# Minibinder variants against an HTH cro/C1-type domain-containing protein

The target was an HTH cro/C1-type domain-containing protein.

Target sequence: MVLADASLDLIGSRLKSWRQKRGMTLDELSAATDISASTISRLESGKRAPNLELVVPIARALRLELDDLVPRSVPDPRVPRITKRVGEVTYVSLSPDSSPVQTYKVTLPATPPGTLVVPELRVHDGYEWLYVLDGRLRLVLGEHDVVLGPGEAAEFDTRTPHWLAASGIGPVDLLTIFSKEGKRIHLRARPTPSGNNN

Starting binder: GGGPGGGKLTAEEALDFANSLISKMKNAKSDKEFLSLNRLFLYLAHSMNTKKAAELAKEVKEPVKRGDKEAIIKIAEKFRDYLRSLV

Modelled complex:
Amino acid sequence: MVLADASLDLIGSRLKSWRQKRGMTLDELSAATDISASTISRLESGKRAPNLELVVPIARALRLELDDLVPRSVPDPRVPRITKRVGEVTYVSLSPDSSPVQTYKVTLPATPPGTLVVPELRVHDGYEWLYVLDGRLRLVLGEHDVVLGPGEAAEFDTRTPHWLAASGIGPVDLLTIFSKEGKRIHLRARPTPSGNNN
Amino acid sequence: GGGPGGGKLTAEEALDFANSLISKMKNAKSDKEFLSLNRLFLYLAHSMNTKKAAELAKEVKEPVKRGDKEAIIKIAEKFRDYLRSLV
Repeated sequence: MVLADASLDLIGSRLKSWRQKRGMTLDELSAATDISASTISRLESGKRAPNLELVVPIARALRLELDDLVPRSVPDPRVPRITKRVGEVTYVSLSPDSSPVQTYKVTLPATPPGTLVVPELRVHDGYEWLYVLDGRLRLVLGEHDVVLGPGEAAEFDTRTPHWLAASGIGPVDLLTIFSKEGKRIHLRARPTPSGNNN
Repeated sequence: GGGPGGGKLTAEEALDFANSLISKMKNAKSDKEFLSLNRLFLYLAHSMNTKKAAELAKEVKEPVKRGDKEAIIKIAEKFRDYLRSLV
């Protein structure tokens, strides 16, 4: 495997730094790995390209994890503000499109009192949490037809027939969280043992 | 408008919900519960076919006024049969 990433060009210097921190000479590391001291020296100085056949035995002898060798840049954690409009409903993205859990600020348009609005029920795969930030929400969900005010929340399987609208003279602002994979996946807090697949 | 990425009910989903609502209407414990279920049935109908839902709403108007639950259920069953024809 050829390491072409610019961050991976530093593997040699990182190996040298760790060898020195562990107090090992090139000869000691050579003995522990069966790699010649000259090869290790060239690897550390960048005169020899790193490859897994060299790097893995050296990392093991130095008791290193992979993360110790490959510096990672932390991506910018800020989510770009992207606004979508579907009819009169406004969605402001609060999560990247690639996220398995989709989070939005949703603004539903006003439904003035006395306006006859007939719910148009929908069904889709997934699970939804919502929290009312401002205004009043009418939620039709299965056999329920209820109103939620600011600070109130709802949680439901979106395969139950449902419909949401503002209830009152103003719009309603919601914080929504949606997952196609269902309730348990994004609520798991228990760490998975190393290498164990679920 | 529900959450993102939803689609309208399929005929199979609507038929299942219609059967559930009719069963609950037949077993309703109060007039208030019965009328709430009938209102939800009208929402289901509207979600599937606005023209037939308007016809359904017109048909149930007088039975609702006179409290004729059996007539309301028969009208709902007629719409459920229409849904069954779509499956």

All structures and binding effects described here were computed, not measured.

## The helices and the loop leading into them

Binding-wise, the L44E variant was predicted to be severely impaired. L44, on binder helix 2, had only grazed target L121, yet with glutamate there the binder could not be placed on the target reliably. So light a contact hardly explains the loss. Possibly the leucine sat in a sheltered spot where a charge would disturb the interface or the binder's own fold. The starting design remained the parent.

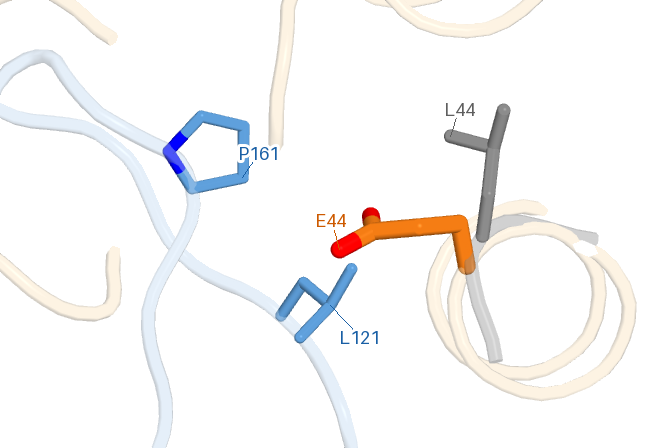
L44E overlaid on the parent's pose, with the old side chain in gray, the new one in orange, and target L121 and P161 in blue. These views use one predicted model apiece and draw its polar contacts as dashes; only those that persist from model to model count as bonds in the text.

E13Q, on helix 1, came out as affinity-enhancing in the prediction. The glutamate had rested against target V123, whereas the glutamine only brushed it. Elsewhere, binder G1 gained a backbone hydrogen bond to target H124 and binder L9 reached target P161, while binder Y43 lost its packing against target L121. Glutamine keeps the size and polarity of glutamate without the charge, which may be easier to accommodate beside a valine. This variant became the parent.

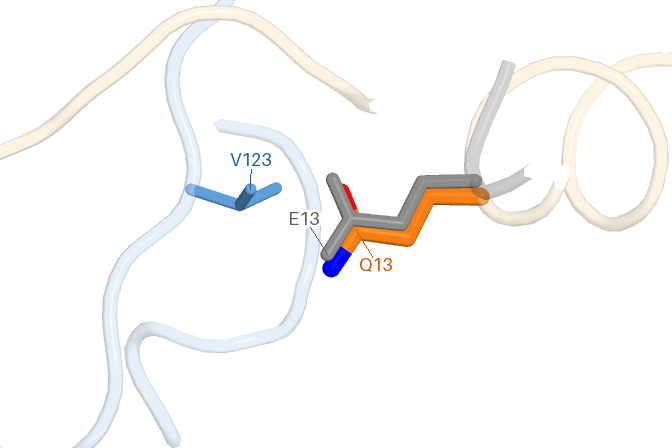
E13Q beside target V123.

Bearing the G5N mutation, the binder was expected to bind with about the same strength. Glycine and asparagine alike only skimmed target H124 from the binder's N-terminal loop, so the added amide apparently found no useful partner. G5 was retained.

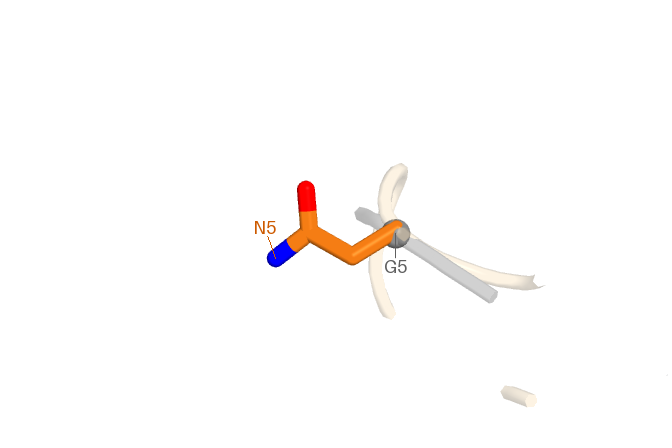
G5N, with no target residue near enough to be drawn.

In the L9I variant, the binder's modelled hold on the target was weaker. L9, in the loop just before helix 1, had nestled against target L121, R122, V123 and P161. Isoleucine kept only V123, and closer contact between binder Q13 and that valine did not compensate. Both side chains are hydrophobic and equal in size, which points to shape: isoleucine branches next to the backbone and probably could not spread across the same patch. The parent kept L9.

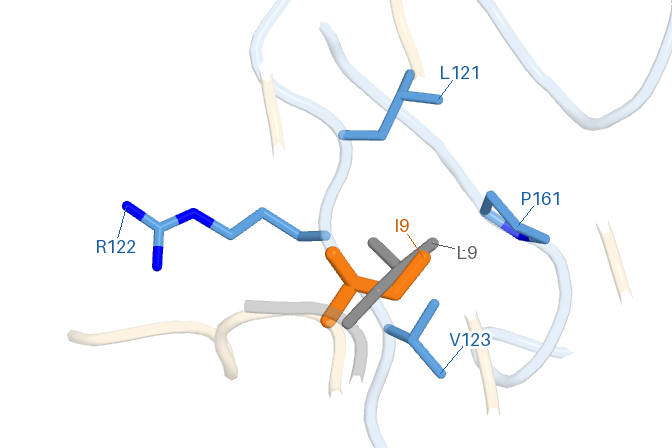
L9I with target L121, R122, V123 and P161.

Predicted binding was badly impaired in the S47R variant. The serine, on helix 2, had sat against target E120 and L121 and hydrogen-bonded to the L121 backbone. With arginine, no dependable binding arrangement emerged. A serine that reaches the target's main chain implies a close approach, so arginine probably lacked room as well as removing the hydroxyl. The mutation was dropped.

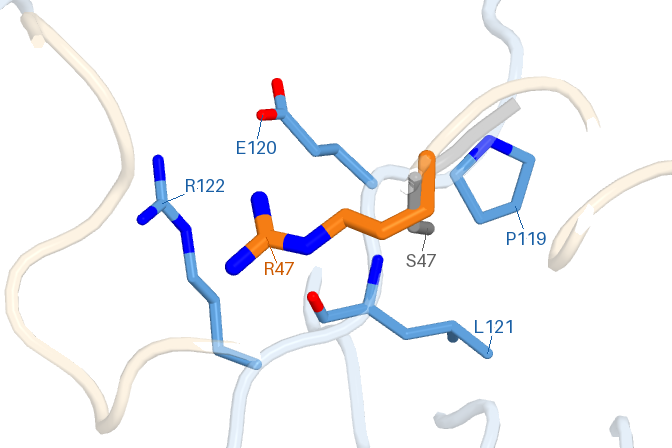
S47R overlaid on the parent's pose, with target P119, E120, L121 and R122.

## Around target E143 and H124

The computed effect of L40I was strongly affinity-enhancing. From helix 2, leucine had contacted target E143, while isoleucine lay against both E143 and H144. One helical turn away, binder Y43 regained target L121 and added target V140. The swap that had been unfavorable at position 9 thus suited this site, perhaps because the earlier branch fitted the start of the target strand and let the tyrosine settle among hydrophobic neighbors. L40I joined E13Q in the new parent.

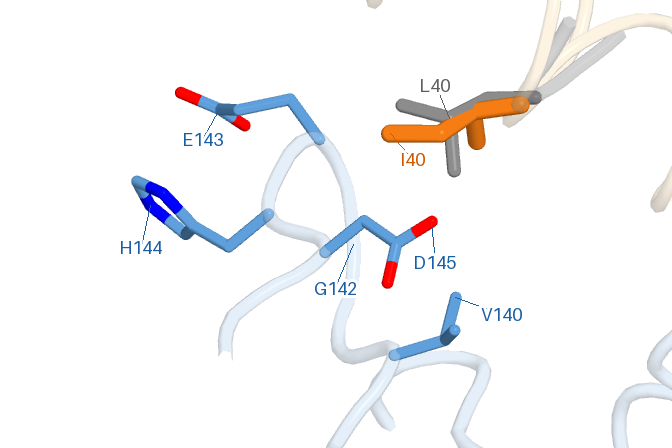
L40I with target V140, G142, E143, H144 and D145.

With G3Y in its N-terminal loop, the binder was predicted to bind about as strongly as before. Glycine had made only glancing contact with target Y91 and H124, and tyrosine leaned on target H124 and F178. Aromatic contacts can be valuable, but here any benefit may have been spent on ordering a flexible tail. The mutation was not carried forward.

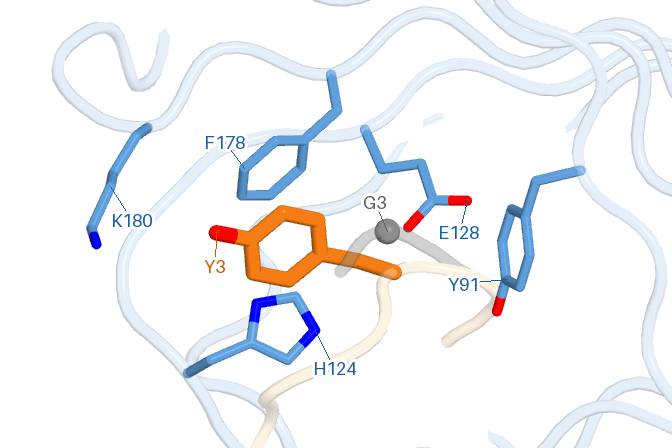
G3Y with target Y91, H124, E128, F178 and K180.

In the L37K variant, the binder's computed hold on the target was essentially unchanged. This helix 2 leucine had scarcely reached target E143. Lysine lay against it, and binder P4 picked up target F178. Despite the opposite charges, no salt bridge appeared between the lysine and the glutamate, which may be why the closer contact counted for little. L37 stayed.

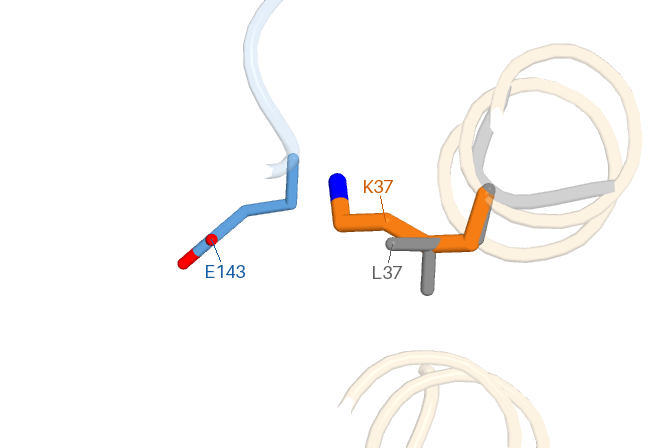
L37K beside target E143.

## The patch around target L121

In terms of binding, the L9R variant was modelled as greatly impaired. The leucine's contacts with target L121, R122, V123 and P161 disappeared, and the binder docked differently, with the arginine against target L8 and P50. A long, charged side chain presumably could not replace leucine on that largely nonpolar patch. Together with L9I, this suggested that the site needed both the hydrophobicity and the shape of leucine, which the parent retained.

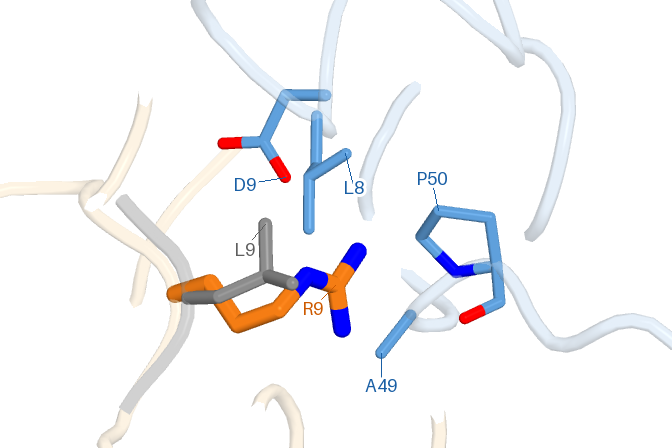
L9R with the parent overlaid on the variant's pose, showing target L8, D9, A49 and P50.

Y43W registered as affinity-reducing in the prediction. The helix 2 tyrosine had covered target P119, L121 and V140 while hydrogen-bonding to target R138 and D145. Tryptophan still touched P119, R138, V140 and D145, but the hydrogen bonds and the L121 contact were gone, and binder I40 lost target H144. Tyrosine seemed to suit this mixed surface by offering a ring to the nonpolar part and a hydroxyl to the charged edge. Y43 was kept.

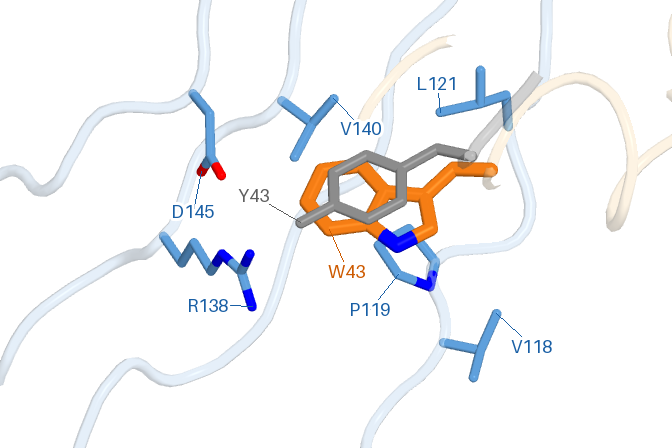
Y43W with target V118, P119, L121, R138, V140 and D145.

## The binder's glycine-rich N-terminus

Carrying G6M, the binder bound with much the same predicted strength. Glycine had lightly touched target R122, V123 and H124. Methionine rested on H124 and made a backbone hydrogen bond to R122. Meanwhile, binder Q13 closed in on target V123 and binder L9 lost target P161, so the gains and the loss may have cancelled. The parent did not change.

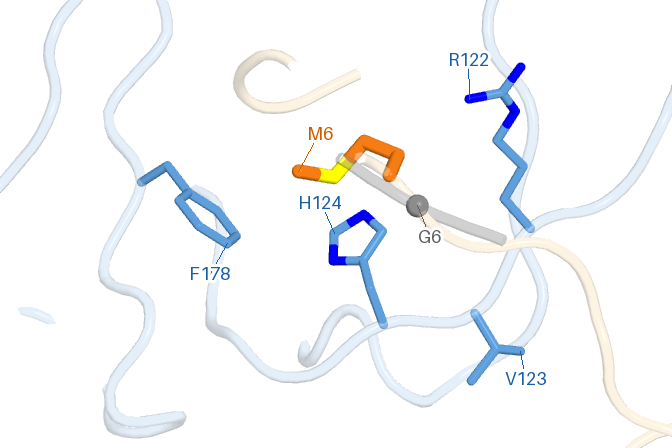
G6M with target R122, V123, H124 and F178.

The G1K variant's expected hold on the target was about the same as the parent's. The terminal glycine had hovered at the edge of target H124, E128, H162 and L164, whereas lysine just brushed target V86. Exchanging one marginal placement for another fitted the picture of a loosely held chain end. G1 was left in place.

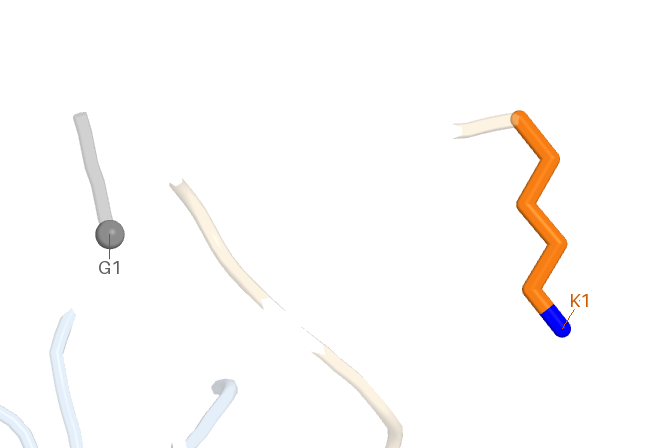
G1K with the parent overlaid on the variant's pose and no target residue close enough to show.

Binding-wise, the G6V variant was computed to be roughly unchanged. Valine settled against target R122, replacing the glycine's faint contacts along target R122 to H124. As with methionine, binder Q13 gained packing against target V123 while binder L9 gave up target P161. The loop apparently had room for a branched side chain but drew no net benefit, and the mutation was set aside.

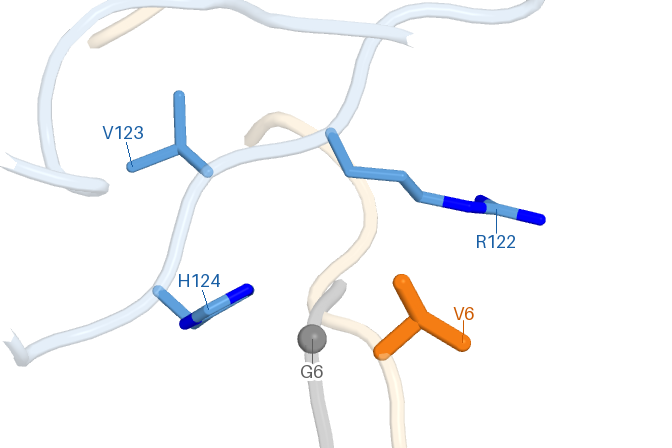
G6V with target R122, V123 and H124.

The prediction for G6R was likewise affinity-neutral. Of the target residues that glycine had skirted, arginine grazed only H124, and again binder Q13 gained target V123 as binder L9 lost target P161. Flexible, branched and charged replacements had all produced the same trade, which suggested that it came from giving up glycine, whatever took its place. G6 stayed in the parent.

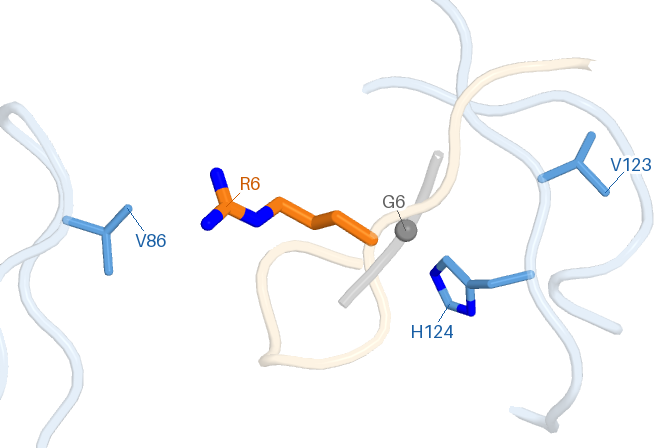
G6R with target V86, V123 and H124.

Bearing G5F, the binder was modelled to bind with essentially unchanged strength. G5 had no consistent target contact in this parent, and even phenylalanine only just reached target H124. Binder R39 also came near the similarly charged target R138, with no evident net cost. As with G5N, the position seemed too peripheral for its side chain to matter, and the mutation was not kept.

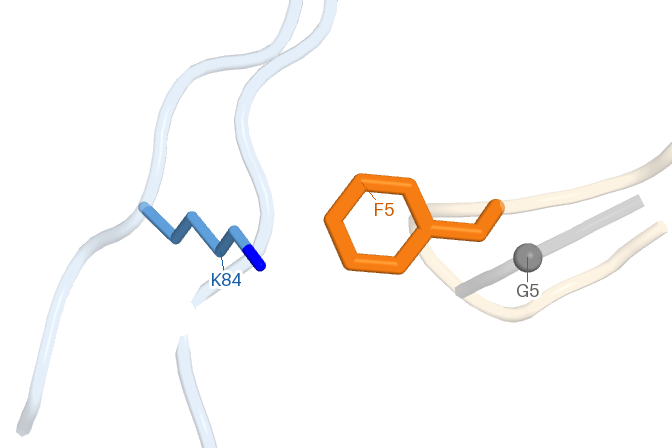
G5F near target K84.

## Beside target V123

In the Q13I variant, the binder's predicted hold on the target was far weaker. Glutamine had made only slight contact with target V123, but with isoleucine no convincing complex was found. That contact alone does not account for the size of the effect. Isoleucine is nonpolar and bulky near the backbone, so it may have unsettled the start of helix 1 or the adjoining loop that carries binder L9. Q13 was retained.

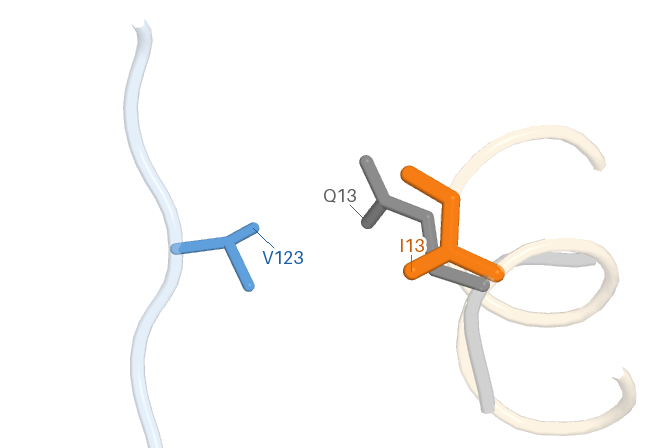
Q13I overlaid on the parent's pose, beside target V123.

G7K was computed to be affinity-enhancing. Lysine preserved the glycine's main-chain hydrogen bond with the backbone of target V123, and neighboring binder G6 gained a backbone hydrogen bond to target R122. The lysine formed no salt bridge, so the benefit may have been conformational: a residue less flexible than glycine could help hold this stretch in register with the target loop. G7K was carried into the new parent.

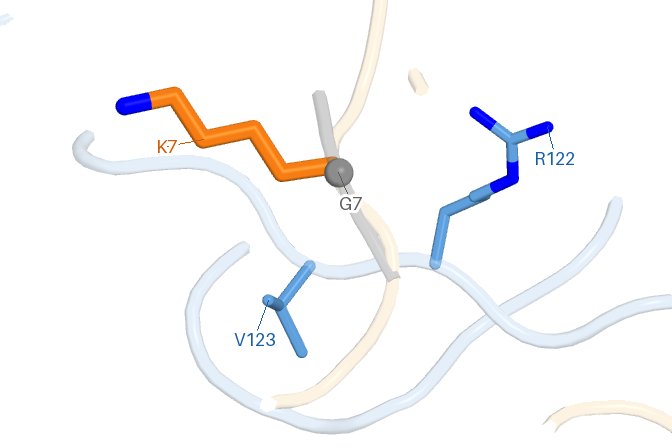
G7K with target R122 and V123.

With the Q13M mutation, the binder was expected to bind less strongly. Methionine pressed against target V123 where glutamine had only brushed it, but binder F17, one turn along helix 1, lost its contact with target L121. The local gain may have come at the expense of how the helix sat. Glutamate had also made fuller contact with V123 and fared worse than glutamine, so closer packing here was no guide to predicted affinity. The parent kept Q13.

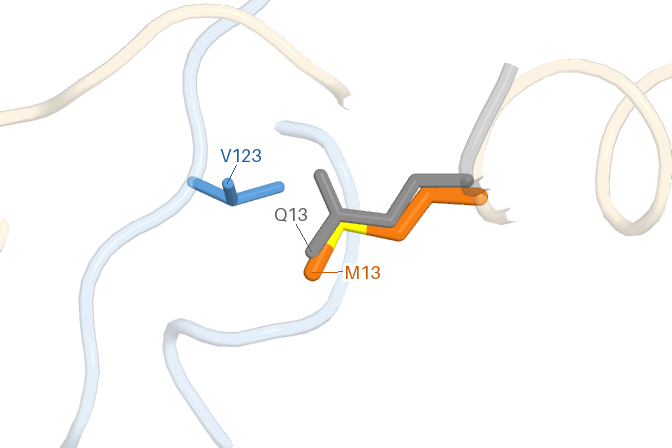
Q13M beside target V123.

## The interface as a whole

The best design combined G7K, E13Q and L40I. It ranked far above the starting binder in predicted binding, and its interface was modelled with confidence.

Best design: GGGPGGKKLTAEQALDFANSLISKMKNAKSDKEFLSLNRIFLYLAHSMNTKKAAELAKEVKEPVKRGDKEAIIKIAEKFRDYLRSLV

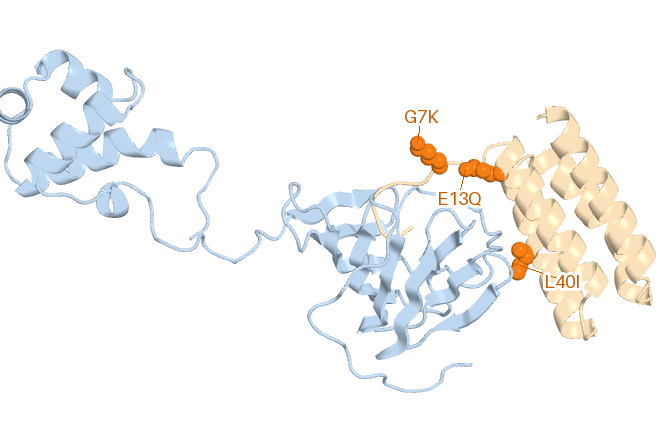
The whole complex, with the target in pale blue, the binder in pale orange, and the side chains from G7K, E13Q and L40I as orange spheres.

The predictions favored a binder that fitted closely along the target loop from V118 to H124 and reached across to the target segment from R138 to D145. On the loop side, that meant leucine at binder position 9, against target L121, R122, V123 and P161, and a small hydrogen-bonding serine at position 47. Toward the strands, it meant isoleucine at binder position 40, against target E143 and H144, and tyrosine at 43, combining ring packing with a hydrogen bond to target R138. Binder F17, K24, R39 and H46 also contacted the target, but they were never varied, so their preferences remained open.

Beside target V123, the predictions preferred neutral, polar glutamine at binder position 13, and lysine over glycine at position 7, where the contact ran through the backbone. Mutations at binder positions 1, 3, 5, 6 and 37 made little difference, even when they added contacts.

The changes to avoid, by the same predictions, were glutamate at binder position 44, arginine at 9 or 47, isoleucine at 9, tryptophan at 43, and hydrophobic isoleucine or methionine at 13. Overall, the modelled target rewarded well-matched side-chain shape and preserved hydrogen bonds more than added bulk.